# Shaping a minibinder against very short patch repair endonuclease

A protein surface that mixes hydrophobic and charged groups poses a chemical problem: a binder must cover the former without stripping water from the latter and leaving them unpaired. The site considered here, on very short patch repair endonuclease from Pseudomonadota, is such a surface. It centres on a helix in which leucine and phenylalanine lie among acidic and basic side chains, with loops nearby.

The target sequence is: MTDVHSKPVRRKNMKAVRAKNTKPELLVRKLLHGAGYRYRLHVKNLPGTPDIVLPKYKVVIFVHGCFWHMHDCALFRLPATRTDWWRQKLTENRLRSEAAEDFLRELGWRVVIVWECSLKGQAKLEPGDVLDKFTSWLSGSTSFLEIPESKFSSLI

The starting design is a helical minibinder of 92 residues: MSELEKIFEVIKKIVDKIFESMKKSIVESALEMAERYEKAKKDGKTEDVIKEIEKLKKESKNNKEDWFIYLLLRYIHLYGVEEVREELKKLQ

A model of the two together, with the target as the first chain:
Amino acid sequence: MTDVHSKPVRRKNMKAVRAKNTKPELLVRKLLHGAGYRYRLHVKNLPGTPDIVLPKYKVVIFVHGCFWHMHDCALFRLPATRTDWWRQKLTENRLRSEAAEDFLRELGWRVVIVWECSLKGQAKLEPGDVLDKFTSWLSGSTSFLEIPESKFSSLI
Amino acid sequence: MSELEKIFEVIKKIVDKIFESMKKSIVESALEMAERYEKAKKDGKTEDVIKEIEKLKKESKNNKEDWFIYLLLRYIHLYGVEEVREELKKLQ
Repeated sequence: MTDVHSKPVRRKNMKAVRAKNTKPELLVRKLLHGAGYRYRLHVKNLPGTPDIVLPKYKVVIFVHGCFWHMHDCALFRLPATRTDWWRQKLTENRLRSEAAEDFLRELGWRVVIVWECSLKGQAKLEPGDVLDKFTSWLSGSTSFLEIPESKFSSLI
Repeated sequence: MSELEKIFEVIKKIVDKIFESMKKSIVESALEMAERYEKAKKDGKTEDVIKEIEKLKKESKNNKEDWFIYLLLRYIHLYGVEEVREELKKLQ
């Protein structure tokens, strides 16, 4: 790295800006708005700072980038250079996100993960299907939803 | 109040709500495990620590006390020990 303390603020601000209001996040907000859901954004007092919060239903929604969270899908591949460094960095990020999701569920929040691959790429879902999965799940009582749903076959 | 203190207050509410009489032992167990894991990481066993955390999460889901020890451990690992130590002092 560098001797670094000369420019730390700029590098950190770039990461923070790119973590909010991503294109997948904006698409999910558009779907919710069009369906008449009222939501709040980036509520600061909640673990993990969920992207979208629906207080009426006590629901939080995370719109996860598949690379940063090592999602088992076509949009994630481990970088070929500095592979071990990236594996550790991304695994720690995934663990951090999962801990925040766990904290929220223990507080009585229902947690929804919308994966980037459900919104773009060859495996993307129709936007209506994403909304239908959410709405159908909302009428039930379970506390966790992933879109798309987790792969059943973890042969590991 | 810092973001870290707010997150700890959230975890504290969980502990207060469910295991009032057991809060001290939960906090002590989480602190002991955190110290053990930090030592293992310094010994170059970071990948093993990550695997142990994933295993602990899976095995603790069906035991409320173990689950809350896990949650406090994760807080300590990600955000540090200070708020957890302050809470232990209040549990006299």

All structures and outcomes described here are computational predictions, and none has been checked in the laboratory. Each variant is made from and compared with the parent, the best design up to that point.

## Helix 4 and its neighbours

The first variant changes binder Tyr79 to Glu, at a helix 4 position that only grazes target Phe103. It ranks far lower than the parent and is set aside. No reliable bound arrangement emerges, and so marginal a contact does not explain the loss. The tyrosine may instead support the binder's own structure.

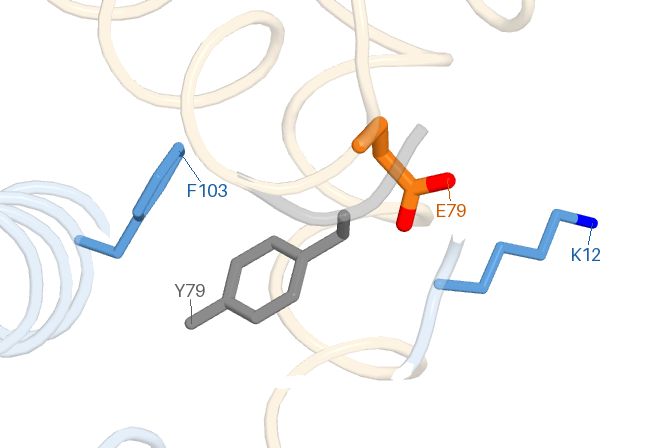
Binder Tyr79 to Glu, with the old side chain in gray, the new one in orange, and target Lys12 and Phe103 in blue. Throughout, dashed lines are the polar contacts of just the one model drawn; some don't hold up in repeat predictions, and the text doesn't count them.

A second variant combines Lys57 to Arg, His77 to Phe and Tyr79 to Glu. In the parent, Lys57 on helix 3 forms a salt bridge with target Asp102, while His77 has no lasting contact. The combination is predicted to bind far worse, with no trustworthy placement on the target. Glu79 could account for this alone, so its companions cannot be judged.

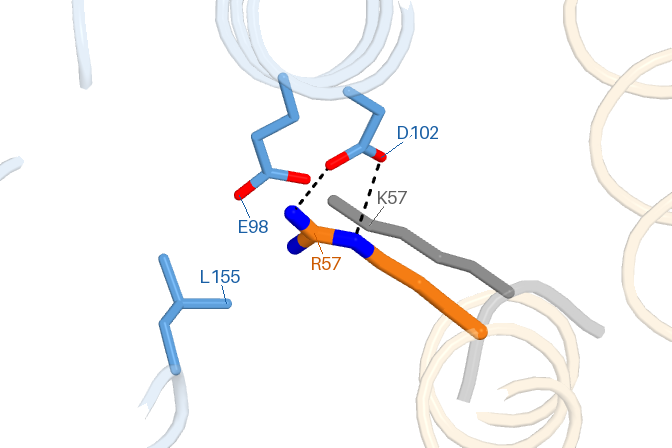
Binder Lys57 to Arg, with target Glu98, Asp102 and Leu155.

Tyr79 to Glu is next joined by Val10 to Ala and Leu78 to Phe. Binder Val10, on helix 1, rests against target Leu107, and binder Leu78 against target Arg96 and Ala99. The modelled interaction gets much weaker, and the parent stays. The complex is again poorly defined, and Glu79 obscures whatever the other substitutions do.

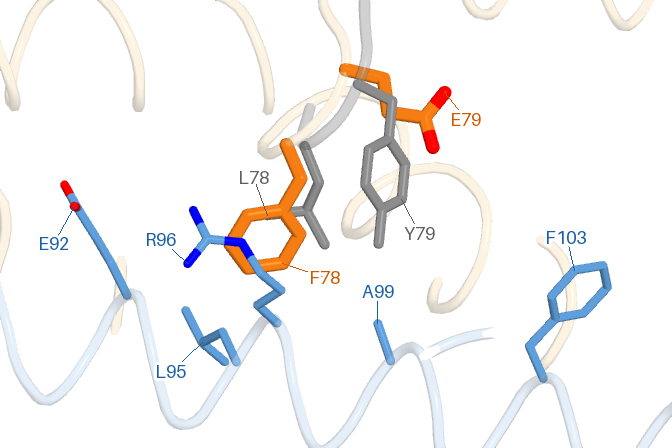
Binder Leu78 to Phe and Tyr79 to Glu, with target Glu92, Leu95, Arg96, Ala99 and Phe103.

## Side chains along the target helix

Glu3 to Lys, Lys57 to Val and Arg74 to Ala are made together. Binder Glu3 has no stable partner, Lys57 pairs with target Asp102, and Arg74 on helix 4 lies against target Ala99 while hydrogen bonding to the backbone of target Leu95. This variant is expected to be a much weaker binder and cannot be placed with confidence. Removing the salt bridge and the hydrogen bond is a plausible cause, although no substitution is isolated.

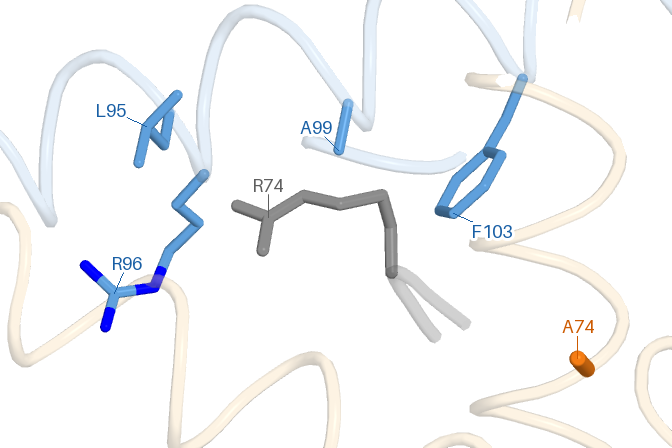
Binder Arg74 to Ala, overlaid on the parent's pose, with target Leu95, Arg96, Ala99 and Phe103.

On helix 3, Glu54 to Phe replaces a side chain that forms a salt bridge with target Arg94. The substitution is predicted to be very harmful, leaving no dependable binding geometry. A bulky nonpolar ring probably suits this charged neighbourhood poorly.

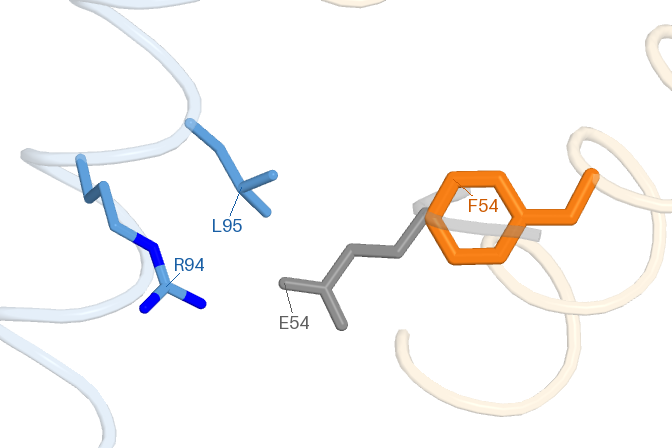
Binder Glu54 to Phe, overlaid on the parent's pose, with target Arg94 and Leu95.

Binder Lys57 to Glu reverses the charge that pairs with target Asp102. The variant ranks far lower, and the starting design remains the parent. Its contacts cannot be assigned, but a carboxylate here would likely be repelled by target Asp102 and Glu98.

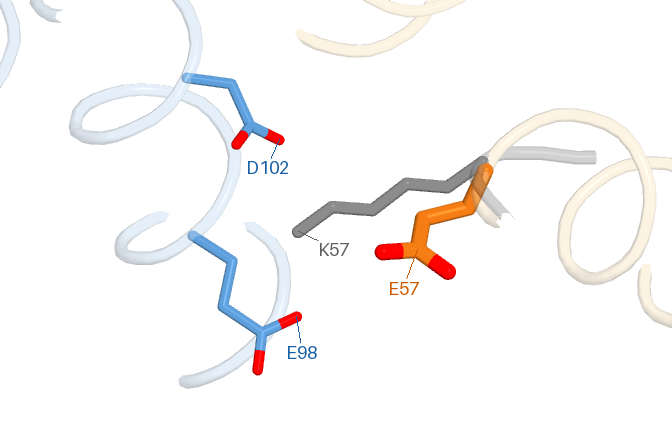
Binder Lys57 to Glu, overlaid on the parent's pose, with target Glu98 and Asp102.

Another variant combines Val10 to Ala, Ile50 to Ala and Glu54 to Gln. In the parent, Val10 touches target Leu107, Ile50 on helix 3 covers target Thr91 and Leu95, and Glu54 pairs with target Arg94. It is predicted to bind far better and becomes the parent.

Binder Ala50 still contacts target Leu95, whereas Ala10 only brushes target Asn45 and Leu107, and Gln54 just reaches target Glu98. The binder's Thr46 and Gly44 backbone now hydrogen bond to target Gln88, and Thr46 also meets target Thr91, while binder Trp67 and Leu71 stop pressing on target Asp102. Smaller side chains may let the helices settle differently, but the credit belongs to the set. The salt bridge to target Arg94 is evidently dispensable in this combination.

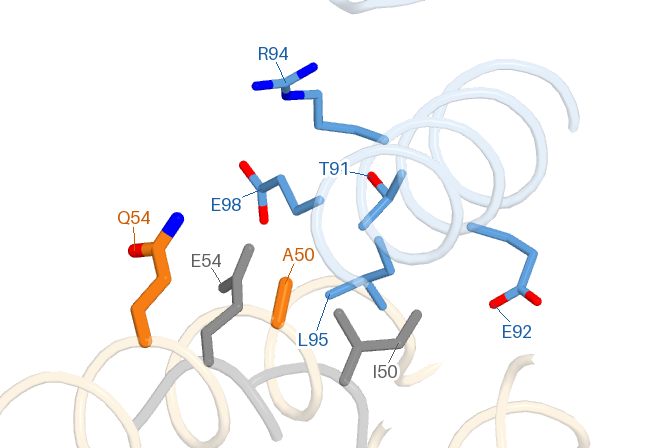
Binder Ile50 to Ala and Glu54 to Gln, with target Thr91, Glu92, Arg94, Leu95 and Glu98.

Binder Arg74 to Glu alters a residue that now lies against target Ala99 and Phe103 and still bonds to the backbone of target Leu95. The modelled interaction becomes far weaker, so arginine is retained. No credible complex results, probably because glutamate is shorter and cannot donate a hydrogen bond to a backbone carbonyl. The earlier alanine shares both limitations.

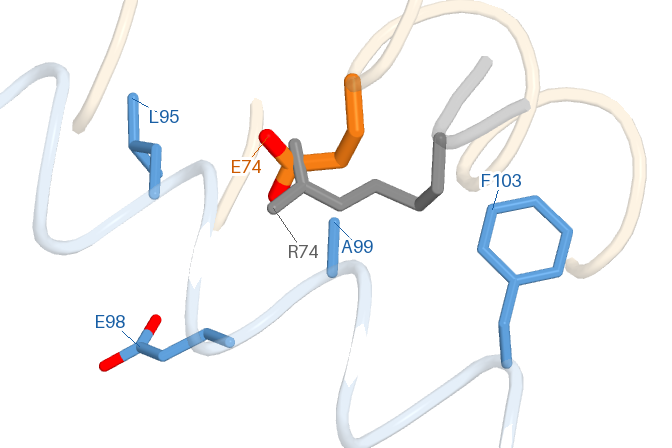
Binder Arg74 to Glu, with target Leu95, Glu98, Ala99 and Phe103.

Lys57 to Arg is then made alone. The binder's lysine pairs with target Asp102 but also sits near the like charge of target Arg105. This variant ranks higher and is carried forward. Arg57 lies along target Glu98 and forms salt bridges with target Glu98, Glu101 and Asp102, suggesting that its broad guanidinium group spans the acidic cluster better than an amine does. Binder Gln54 gains contact with target Leu95 and binder Trp67 returns to target Asp102, although the recently gained contacts of binder Gly44 and Thr46 are lost.

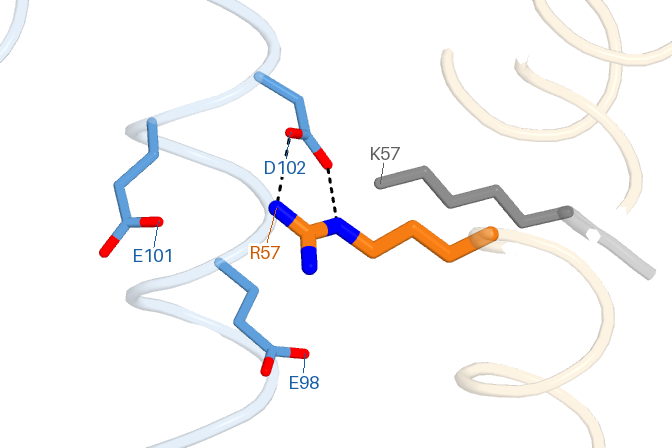
Binder Lys57 to Arg, with the earlier binder overlaid on the new pose beside target Glu98, Glu101 and Asp102.

## Helix 1 and the flanks of the interface

Ile7 to Val shortens a helix 1 side chain that touches target Phe103 in the starting design but has no consistent contact in the present parent. The substitution is predicted to be helpful and is kept. The binder shifts, and Val7 nestles against target loop residues Asn45, Leu46 and Pro47. Binder Leu4, Tyr37 and Trp67 gain packing against target Arg11, Leu95 and Glu106, respectively, while binder Leu78 leaves target Arg96. The smaller side chain may allow helix 1 to fit against the loops.

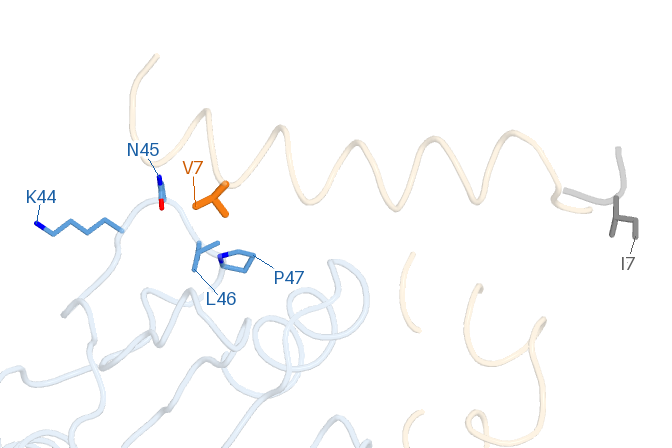
Binder Ile7 to Val, with the earlier binder overlaid on the new pose beside target Lys44, Asn45, Leu46 and Pro47.

Binder Gln54 to Leu replaces a residue that touches target Leu95 and hydrogen bonds to target Glu98. The result is expected to be a weaker binder and is not kept. Leucine preserves the nonpolar contact but loses the hydrogen bond, and the binder moves, giving up helix 1 contacts with target Arg11, Pro47 and Leu107. Together with the phenylalanine variant, this suggests that position 54 needs a polar group.

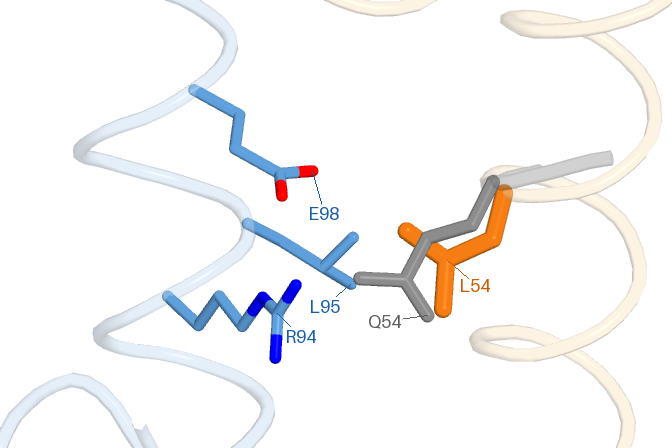
Binder Gln54 to Leu, with target Arg94, Leu95 and Glu98.

Tyr79 to Glu recurs in the current parent, where the tyrosine lightly touches target Arg10. It ranks far lower. Glu79 also only skims that arginine, forming no salt bridge. In the shifted complex, binder Ala50 gains contact with target Leu95, but binder Leu4, Ile14 and Arg74 lose packing against target Arg11, Phe103 and Leu95, respectively. An indirect effect on the binder's shape again seems plausible.

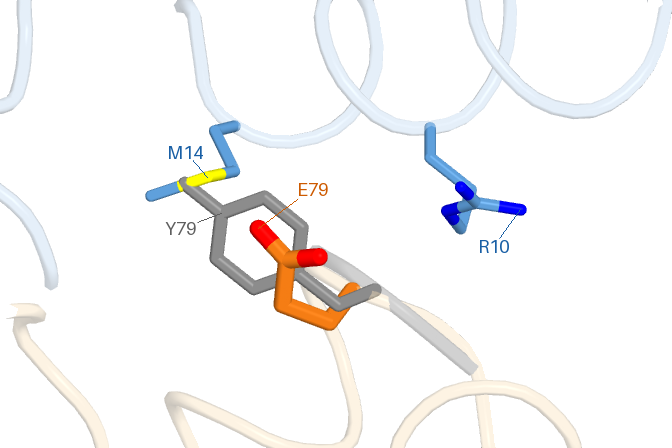
Binder Tyr79 to Glu, with target Arg10 and Met14.

Lys13 to Arg conserves the charge of a helix 1 residue with no persistent target contact. This variant is predicted to bind worse, and lysine stays. The arginine finds no partner either, yet the binder moves, and its Leu4, Ala10 and Tyr37 part from target Arg11, Leu107 and Leu95. Local contacts offer no explanation.

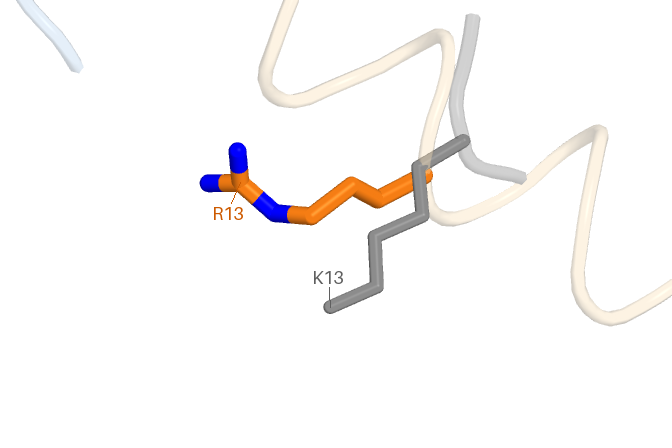
Binder Lys13 to Arg, with no target residue near enough to be drawn.

Leu4 to Lys, Val7 to Ile and Glu9 to Lys are combined on helix 1. In the parent, Leu4 leans on target Arg11, Val7 contacts the target loop from Asn45 to Pro47, and Glu9 has no regular partner. The modelled interaction gets weaker, leaving the parent unchanged. Lys4 makes no lasting contact, and Ile7 meets target Pro47 and Phe103. As the binder shifts, its Leu78 regains target Arg96, but its Glu3 leaves target Lys44 and its Lys41 loses a salt bridge to target Glu92. Poorer loop packing is a likely cause, though it cannot be assigned to one substitution.

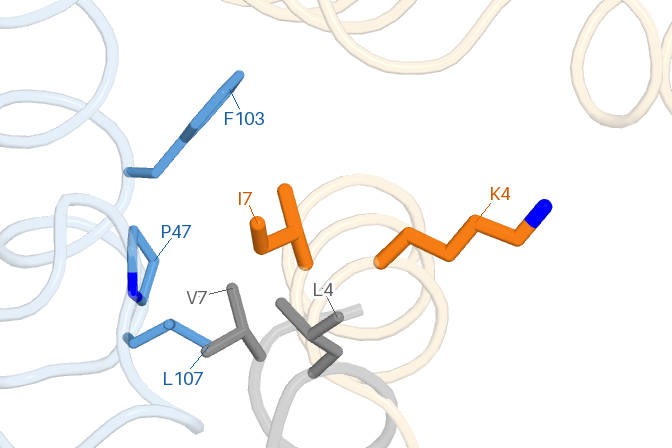
Binder Val7 to Ile and Leu4 to Lys, with the earlier binder overlaid on the new pose beside target Pro47, Phe103 and Leu107.

## The surface around target Phe103

Leu71 to Ile changes the branching of a helix 4 residue that sits against target Phe103 and Glu106. The substitution is predicted to be harmful and is dropped. Isoleucine reaches the same residues, but the salt bridge between binder Lys41 and target Glu92 disappears. The local contacts do not explain this, although branching nearer the backbone might subtly alter helix packing.

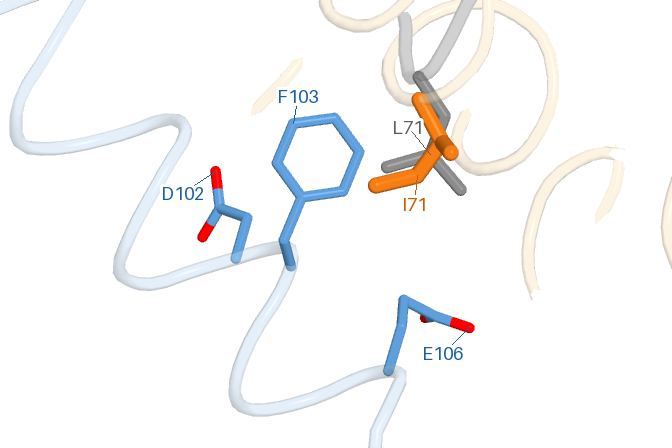
Binder Leu71 to Ile, with target Asp102, Phe103 and Glu106.

## The interface as a whole

The best design carries Ile7 to Val, Val10 to Ala, Ile50 to Ala, Glu54 to Gln and Lys57 to Arg. It ranks far higher than the starting design, and its interface is predicted with confidence.

Its sequence is: MSELEKVFEAIKKIVDKIFESMKKSIVESALEMAERYEKAKKDGKTEDVAKEIQKLRKESKNNKEDWFIYLLLRYIHLYGVEEVREELKKLQ

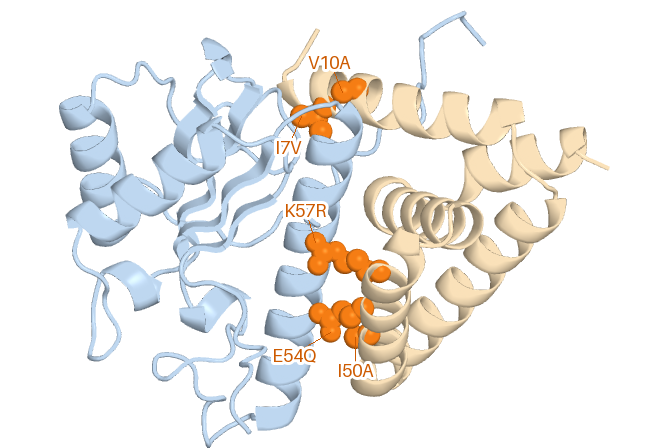
The whole final complex, with the target in pale blue, the binder in pale orange and side chains that differ from the start as orange spheres.

The predictions favor a binder that covers target Phe103 with nonpolar side chains, here Ile11, Ile14, Leu71 and Leu78, with leucine preferred over isoleucine at 71. Along the target helix they favor polar partners: arginine at binder position 57 for the acidic cluster, arginine at 74 for the backbone of target Leu95, and glutamine at 54 for target Glu98. Binder Trp67 and Tyr70 add hydrogen bonds to target Glu106 and Asp102, and binder Lys41 pairs with target Glu92, although no variant tests these positions. Small side chains are favored at position 7, where valine fits the target loop, and at 10 and 50, where the alanines are supported only jointly with Gln54.

The same predictions argue against glutamate at binder positions 57, 74 and 79, and against large hydrophobic residues at 54. They also favor retaining binder Tyr79 and Lys13, which make little or no contact with the target but whose tested replacements weaken the modelled interaction.